Client: Which surface of the target does this nanobody cover? The target is a Flavobacteriales transcription elongation factor, or possibly one domain of it.

Target sequence: MNKKHIRKDVIQHLIQLKQNEIDALKESERIYAEGADLDEESSLELDDFAQQSQSTDAARSLRVRINQATEDLENFKALKPELVDEITEGNVVFTDKVNFVIGLSFKDFEWENKKFVGISTQAPIFDALVGKRAGDKLEFNGINYTIEEIL

Starting nanobody: QVQLVESGGGSVQAGGSLRLSCAASGNTDSINTMGWFRQGPGKEREGVASIYTAIDDPYYTDSVKGRFTISQDNAKNTIYLQMNSLKPEDTAMYFCAGNSRGVPFPKVPLEEFYWGRGTQVTVSS

Consultant: It covers a helical face that includes target Glu21, Arg65 and Gln68, a loop from Ser105 to Asp108, the stretch from Val117 to Ile125, and Phe140 with Asn141. All structures and binding effects here are computed predictions, not experimental measurements. Numbering is sequential along each chain and follows no antibody scheme. Each variant mutates the best nanobody so far, called the parent sequence.

Client: How does the N32I variant compare with the starting nanobody in affinity?

Consultant: It is predicted to outperform it by far, and becomes the parent sequence. In CDR1, Asn32 hydrogen-bonds to target Ser105 and the Lys107 backbone while resting against Phe106 and Lys107. Ile32 gives up those bonds and lies against Ser105 and Phe106, and the backbone bond from binder Ser100 to target Ser105 also goes. The patch around this aromatic ring seems to prefer a hydrophobic partner.

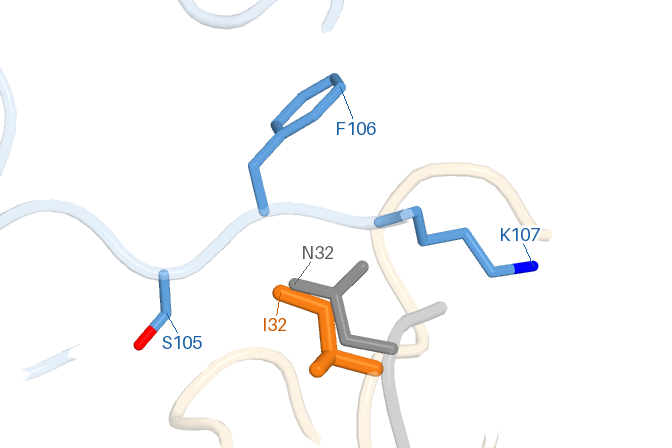
N32I beside target Ser105, Phe106 and Lys107, with the old side chain gray, the new one orange and target residues blue. Here and below, any dashes link polar atoms that lie close in one sampled model; only those that persist from model to model count as bonds in the text.

Client: What is your verdict on Y52E with I55F?

Consultant: Very unfavorable; predicted binding drops sharply. In CDR2, Tyr52 touches target Val117 and Ile119 and hydrogen-bonds to the Gly118 backbone, while binder Ile55 meets Val117 and Ile125. The variant has no reliable placement. A charge on this greasy patch or a bulkier ring could each be responsible.

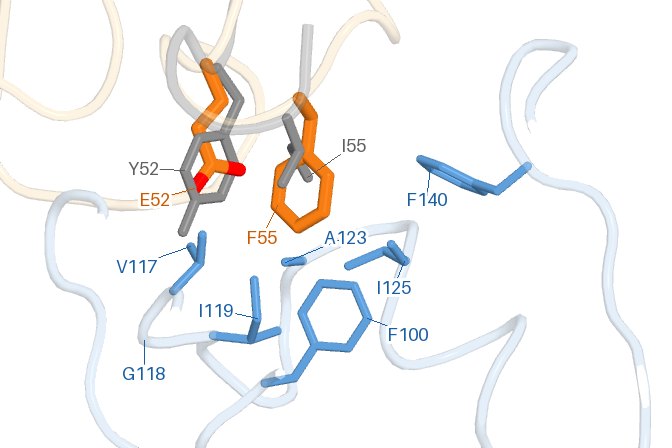
Y52E and I55F overlaid on the parent's pose, near target Val117, Gly118, Ile119 and Ile125.

Client: Does P104Y impair binding?

Consultant: Yes, severely, according to the prediction. Pro104 in CDR3 sits against target Pro124, and with tyrosine the binding geometry becomes uncertain. Proline is compact and restricts the backbone, so it may supply both fit and loop shape.

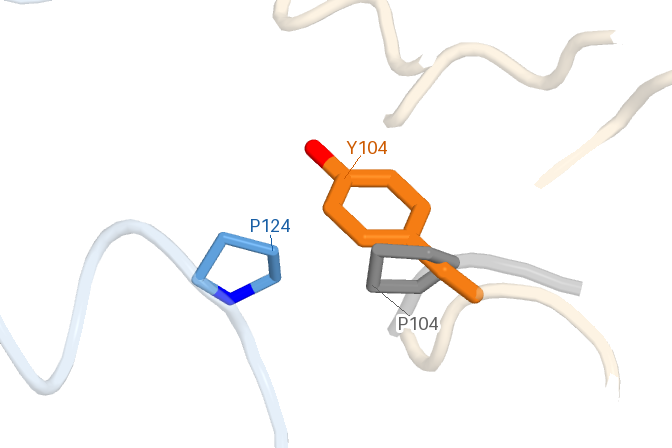
P104Y beside target Pro124.

Client: Where does R101Y stand relative to the parent sequence?

Consultant: Far behind in modelled binding. Arg101 in CDR3 lies along target Gln68 and hydrogen-bonds to it, while its backbone bonds to target Ser105. No dependable complex emerges with tyrosine, whose rigid ring probably cannot copy arginine's flexible polar reach.

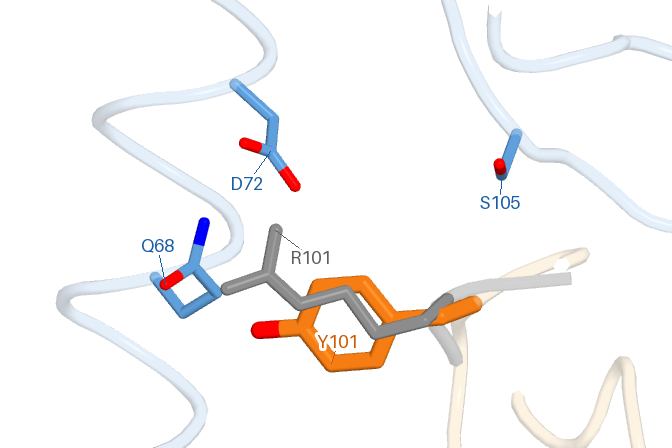
R101Y overlaid on the parent's pose, near target Gln68, Asp72 and Ser105.

Client: How does T28Y compare in affinity?

Consultant: It is predicted to fall short of the parent sequence. The backbone of Thr28 in CDR1 hydrogen-bonds to target Lys107, whereas Tyr28 only grazes that lysine. Binder Ile32 gains contact with Lys107, but apparently this does not compensate.

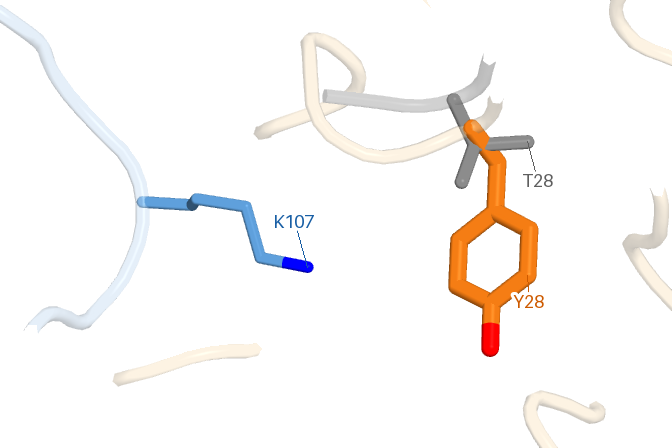
T28Y beside target Lys107.

Client: What verdict would you give D57E with P104N?

Consultant: Strongly unfavorable; computed binding goes far down. Asp57 in CDR2 rests on target Phe140 and hydrogen-bonds to Asn141, and binder Pro104 meets target Pro124. The variant cannot be positioned with confidence. Losing the proline is a plausible cause, given P104Y, but the longer acid may also contribute.

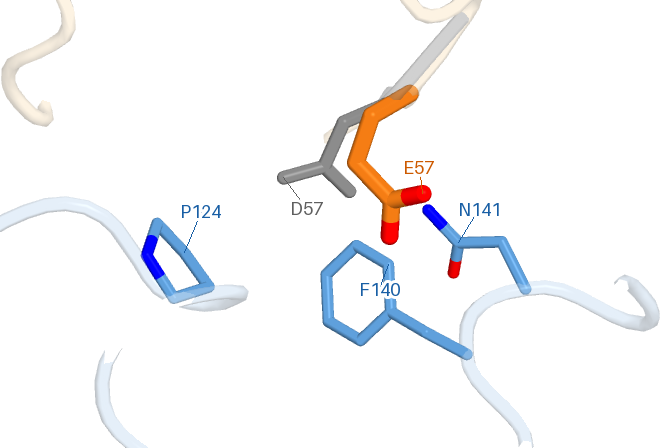
D57E overlaid on the parent's pose, near target Pro124, Phe140 and Asn141.

Client: Does N27L with I32N weaken binding?

Consultant: Yes, binding is predicted to suffer. In CDR1, Leu27 settles against target Ala24, which Asn27 hardly reaches. Binder Asn32 recovers its hydrogen bonds to target Ser105 and the Lys107 backbone, while binder Tyr52 loses target Val117. The result fits a preference for isoleucine at position 32, although the leucine's own effect is not isolated.

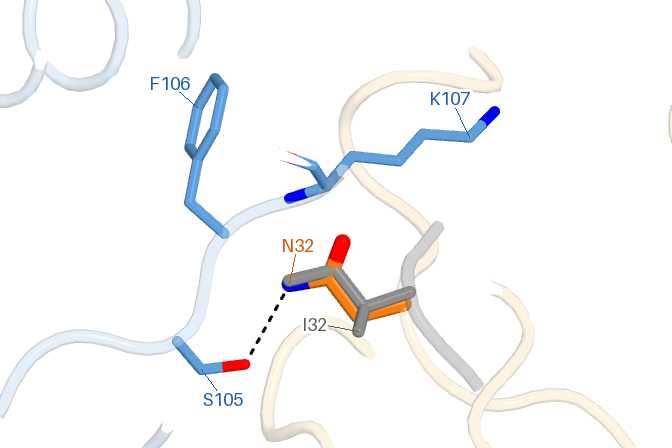
I32N beside target Ser105, Phe106 and Lys107.

Client: Where does the S100Q variant stand?

Consultant: About level in predicted binding, so the parent sequence stays. Ser100 in CDR3 only brushes target Glu21 and Ser105. The longer glutamine reaches target Arg65, lying against it and hydrogen-bonding to its backbone, yet these added contacts bring no clear gain.

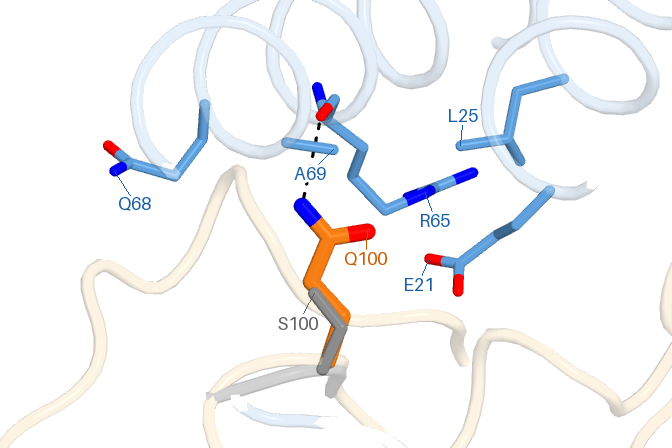
S100Q among target Glu21, Leu25, Arg65, Gln68 and Ala69.

Client: How does S30K measure up against the parent sequence?

Consultant: It falls far short in expected affinity. Ser30 in CDR1 sits against target Glu21. Lysine might seem a natural partner for that acid, but the variant finds no trustworthy docking. There may be room here for only a small side chain.

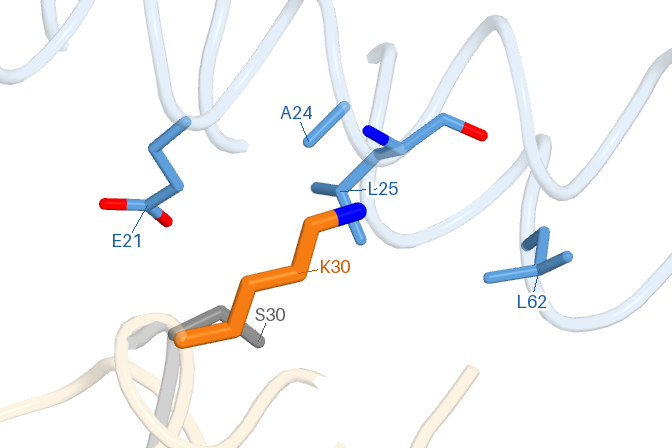
S30K overlaid on the parent's pose, near target Glu21, Ala24, Leu25 and Leu62.

Client: What is the verdict on G102D?

Consultant: Favorable; predicted binding goes up, and the mutation joins N32I in the parent sequence. Gly102 in CDR3 scarcely meets target Ser105 and Ala123. Aspartate fits against both and against target Ser120, hydrogen-bonding to that serine's side chain and backbone. Filling this polar niche appears to outweigh losses elsewhere, including binder Ile55's contact with target Val117 and binder Arg101's backbone bond to Ser105.

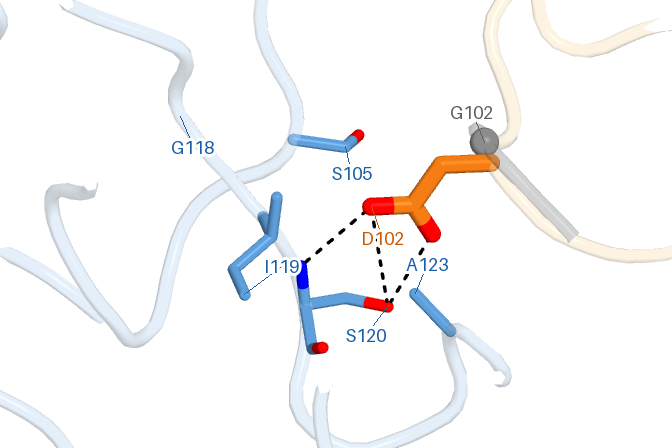
G102D beside target Ser105, Ser120 and Ala123.

Client: Does R101Y impair binding on this new parent sequence?

Consultant: Yes, modelled binding is again impaired. Binder Arg101 still leans on target Gln68, whereas tyrosine only skims Gln68 and Ser105. A loss in both backgrounds suggests that arginine suits this site better.

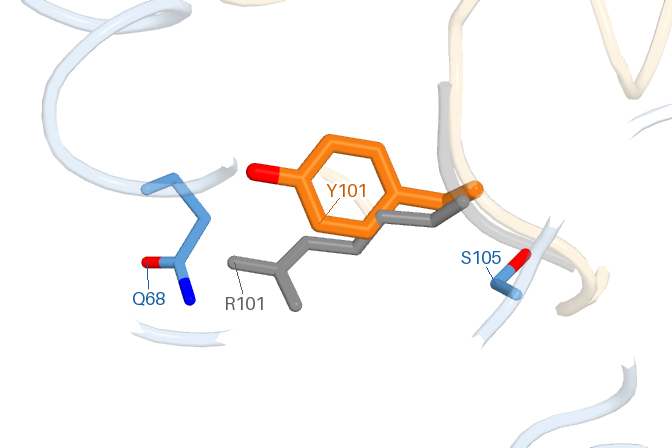
R101Y beside target Gln68 and Ser105.

Client: Where does D57E with P104A stand?

Consultant: Far behind the parent sequence in computed binding. Binder Glu57 keeps target Phe140 and reaches Pro124, but lacks aspartate's hydrogen bond to Asn141. Binder Ala104 loses the proline's hold on Pro124 and finds no lasting partner, and binder Tyr52 loses target Ile119. Either mutation, or both, could account for the drop.

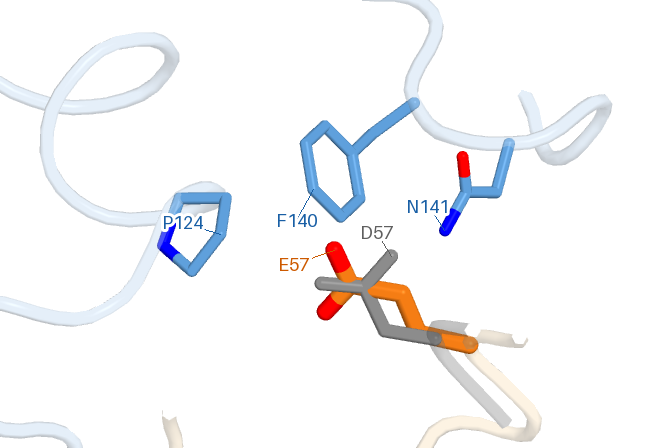
D57E beside target Pro124, Phe140 and Asn141.

Client: How does the D56L variant compare?

Consultant: It closely matches the parent sequence in predicted affinity and is not kept. Asp56 in CDR2 has only a glancing contact with target Asn141. Leu56 bonds to Asn141 through its own backbone and touches target Ile143. Binder Lys76 also comes near target Lys115, so repulsion may offset any benefit.

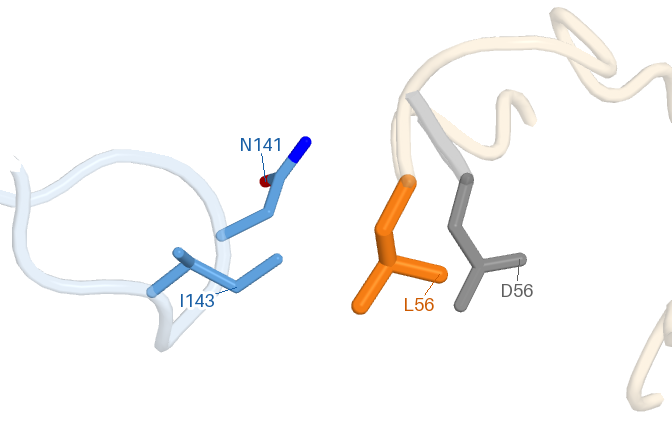
D56L beside target Asn141 and Ile143.

Client: How would you judge D56Y with E112F?

Consultant: Very unfavorable; expected binding falls steeply. Binder Asp56 lightly touches target Asn141, and Glu112 in CDR3 lightly touches target Val64, Arg65 and Gln68. The variant's placement is unresolved, and such faint contacts do not explain so large a loss.

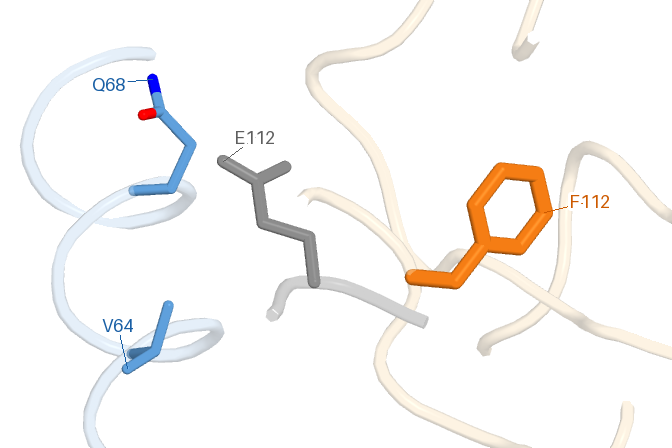
E112F overlaid on the parent's pose, near target Val64 and Gln68.

Client: Does D56N with S100Q impair binding?

Consultant: No, it is predicted to improve binding, and both mutations enter the parent sequence. Binder Asn56 grazes target Asn141 just as aspartate does, while binder Gln100 again lies against target Arg65 and bonds to its backbone. Removing a charge at the edge may help. However, S100Q alone is neutral on an earlier parent and D56N is not isolated, so neither can take sole credit.

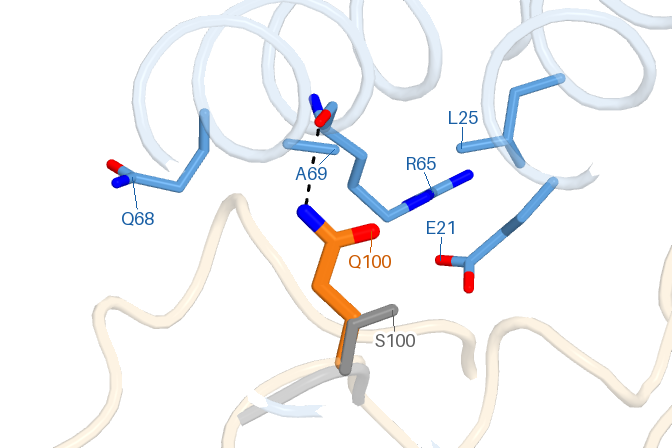
S100Q with target Glu21, Leu25, Arg65, Gln68 and Ala69.

Client: Where does Q100G with E112D stand?

Consultant: Behind the parent sequence in modelled binding. Binder Gly100 gives up the contacts with target Arg65 and merely brushes Ser105. The shorter Asp112 stays loosely near target Val64 and Arg65 but no longer reaches Gln68. Lost reach or a floppier CDR3 could explain this, and the two mutations cannot be separated.

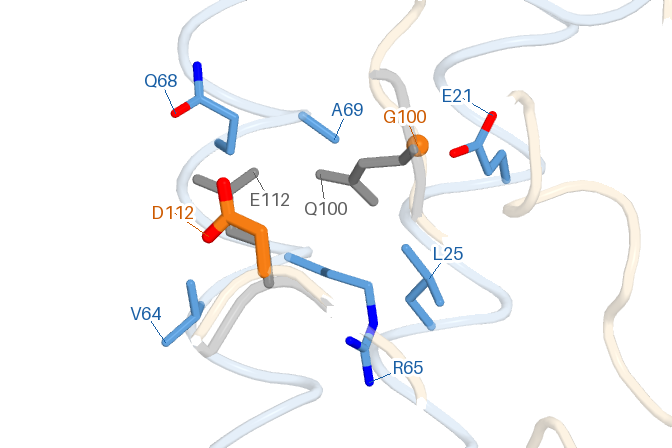
Q100G and E112D near target Glu21, Val64, Arg65 and Gln68.

Client: How does T28D compare in affinity?

Consultant: It is predicted to match the parent sequence closely and is not carried forward. Binder Thr28 now only skims target Lys107, and Asp28 makes no persistent contact despite its complementary charge. Binder Glu112 gains contact with target Val64, without evident benefit.

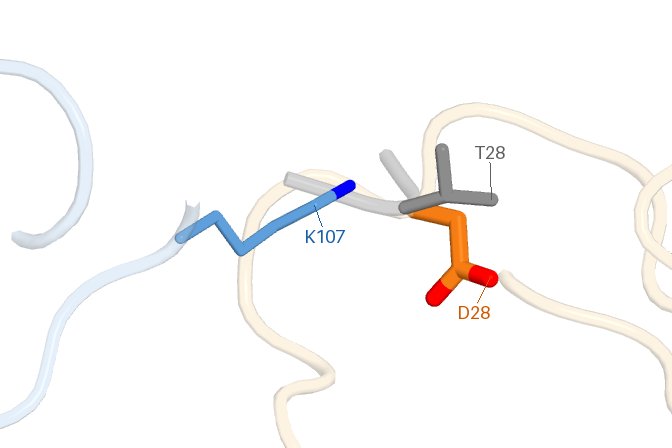
T28D beside target Lys107.

Client: Which design is best overall?

Consultant: The one carrying N32I, D56N, S100Q and G102D. It is predicted to bind far better than the starting nanobody, and its interface is modelled with confidence.

Its sequence: QVQLVESGGGSVQAGGSLRLSCAASGNTDSIITMGWFRQGPGKEREGVASIYTAINDPYYTDSVKGRFTISQDNAKNTIYLQMNSLKPEDTAMYFCAGNQRDVPFPKVPLEEFYWGRGTQVTVSS

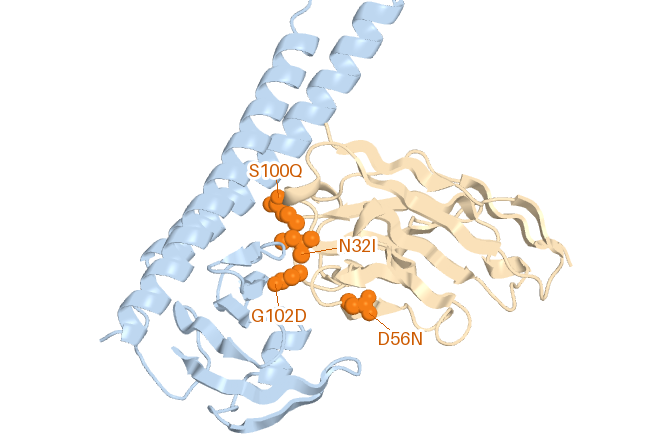
The whole final complex, with the target pale blue, the binder pale orange and side chains that differ from the start as orange spheres.

Client: What does this target want from a binder?

Consultant: The predictions favor hydrophobic cover in two places: binder Ile32 against target Phe106, and binder Tyr52, Ala54 and Ile55 over target Val117, Ile119 and Ile125. Around these, they favor polar groups of suitable reach, with binder Asp102 at target Ser120, binder Arg101 at target Gln68, and binder Asp57 at target Phe140 and Asn141. They also favor a small Ser30 facing target Glu21 and Pro104 against target Pro124. Binder Gln100, which joins Tyr114 on target Arg65, is favored together with a neutral Asn56.

They argue against lysine at binder position 30 and tyrosine at 28, 101 or 104. With less certainty about the individual cause, they also discourage a charge at 52 with more bulk at 55, aromatics at both 56 and 112, and shortening both 100 and 112. An extra hydrogen bond or a nearby opposite charge does not by itself ensure better predicted binding; the side chain apparently has to fit its site as well.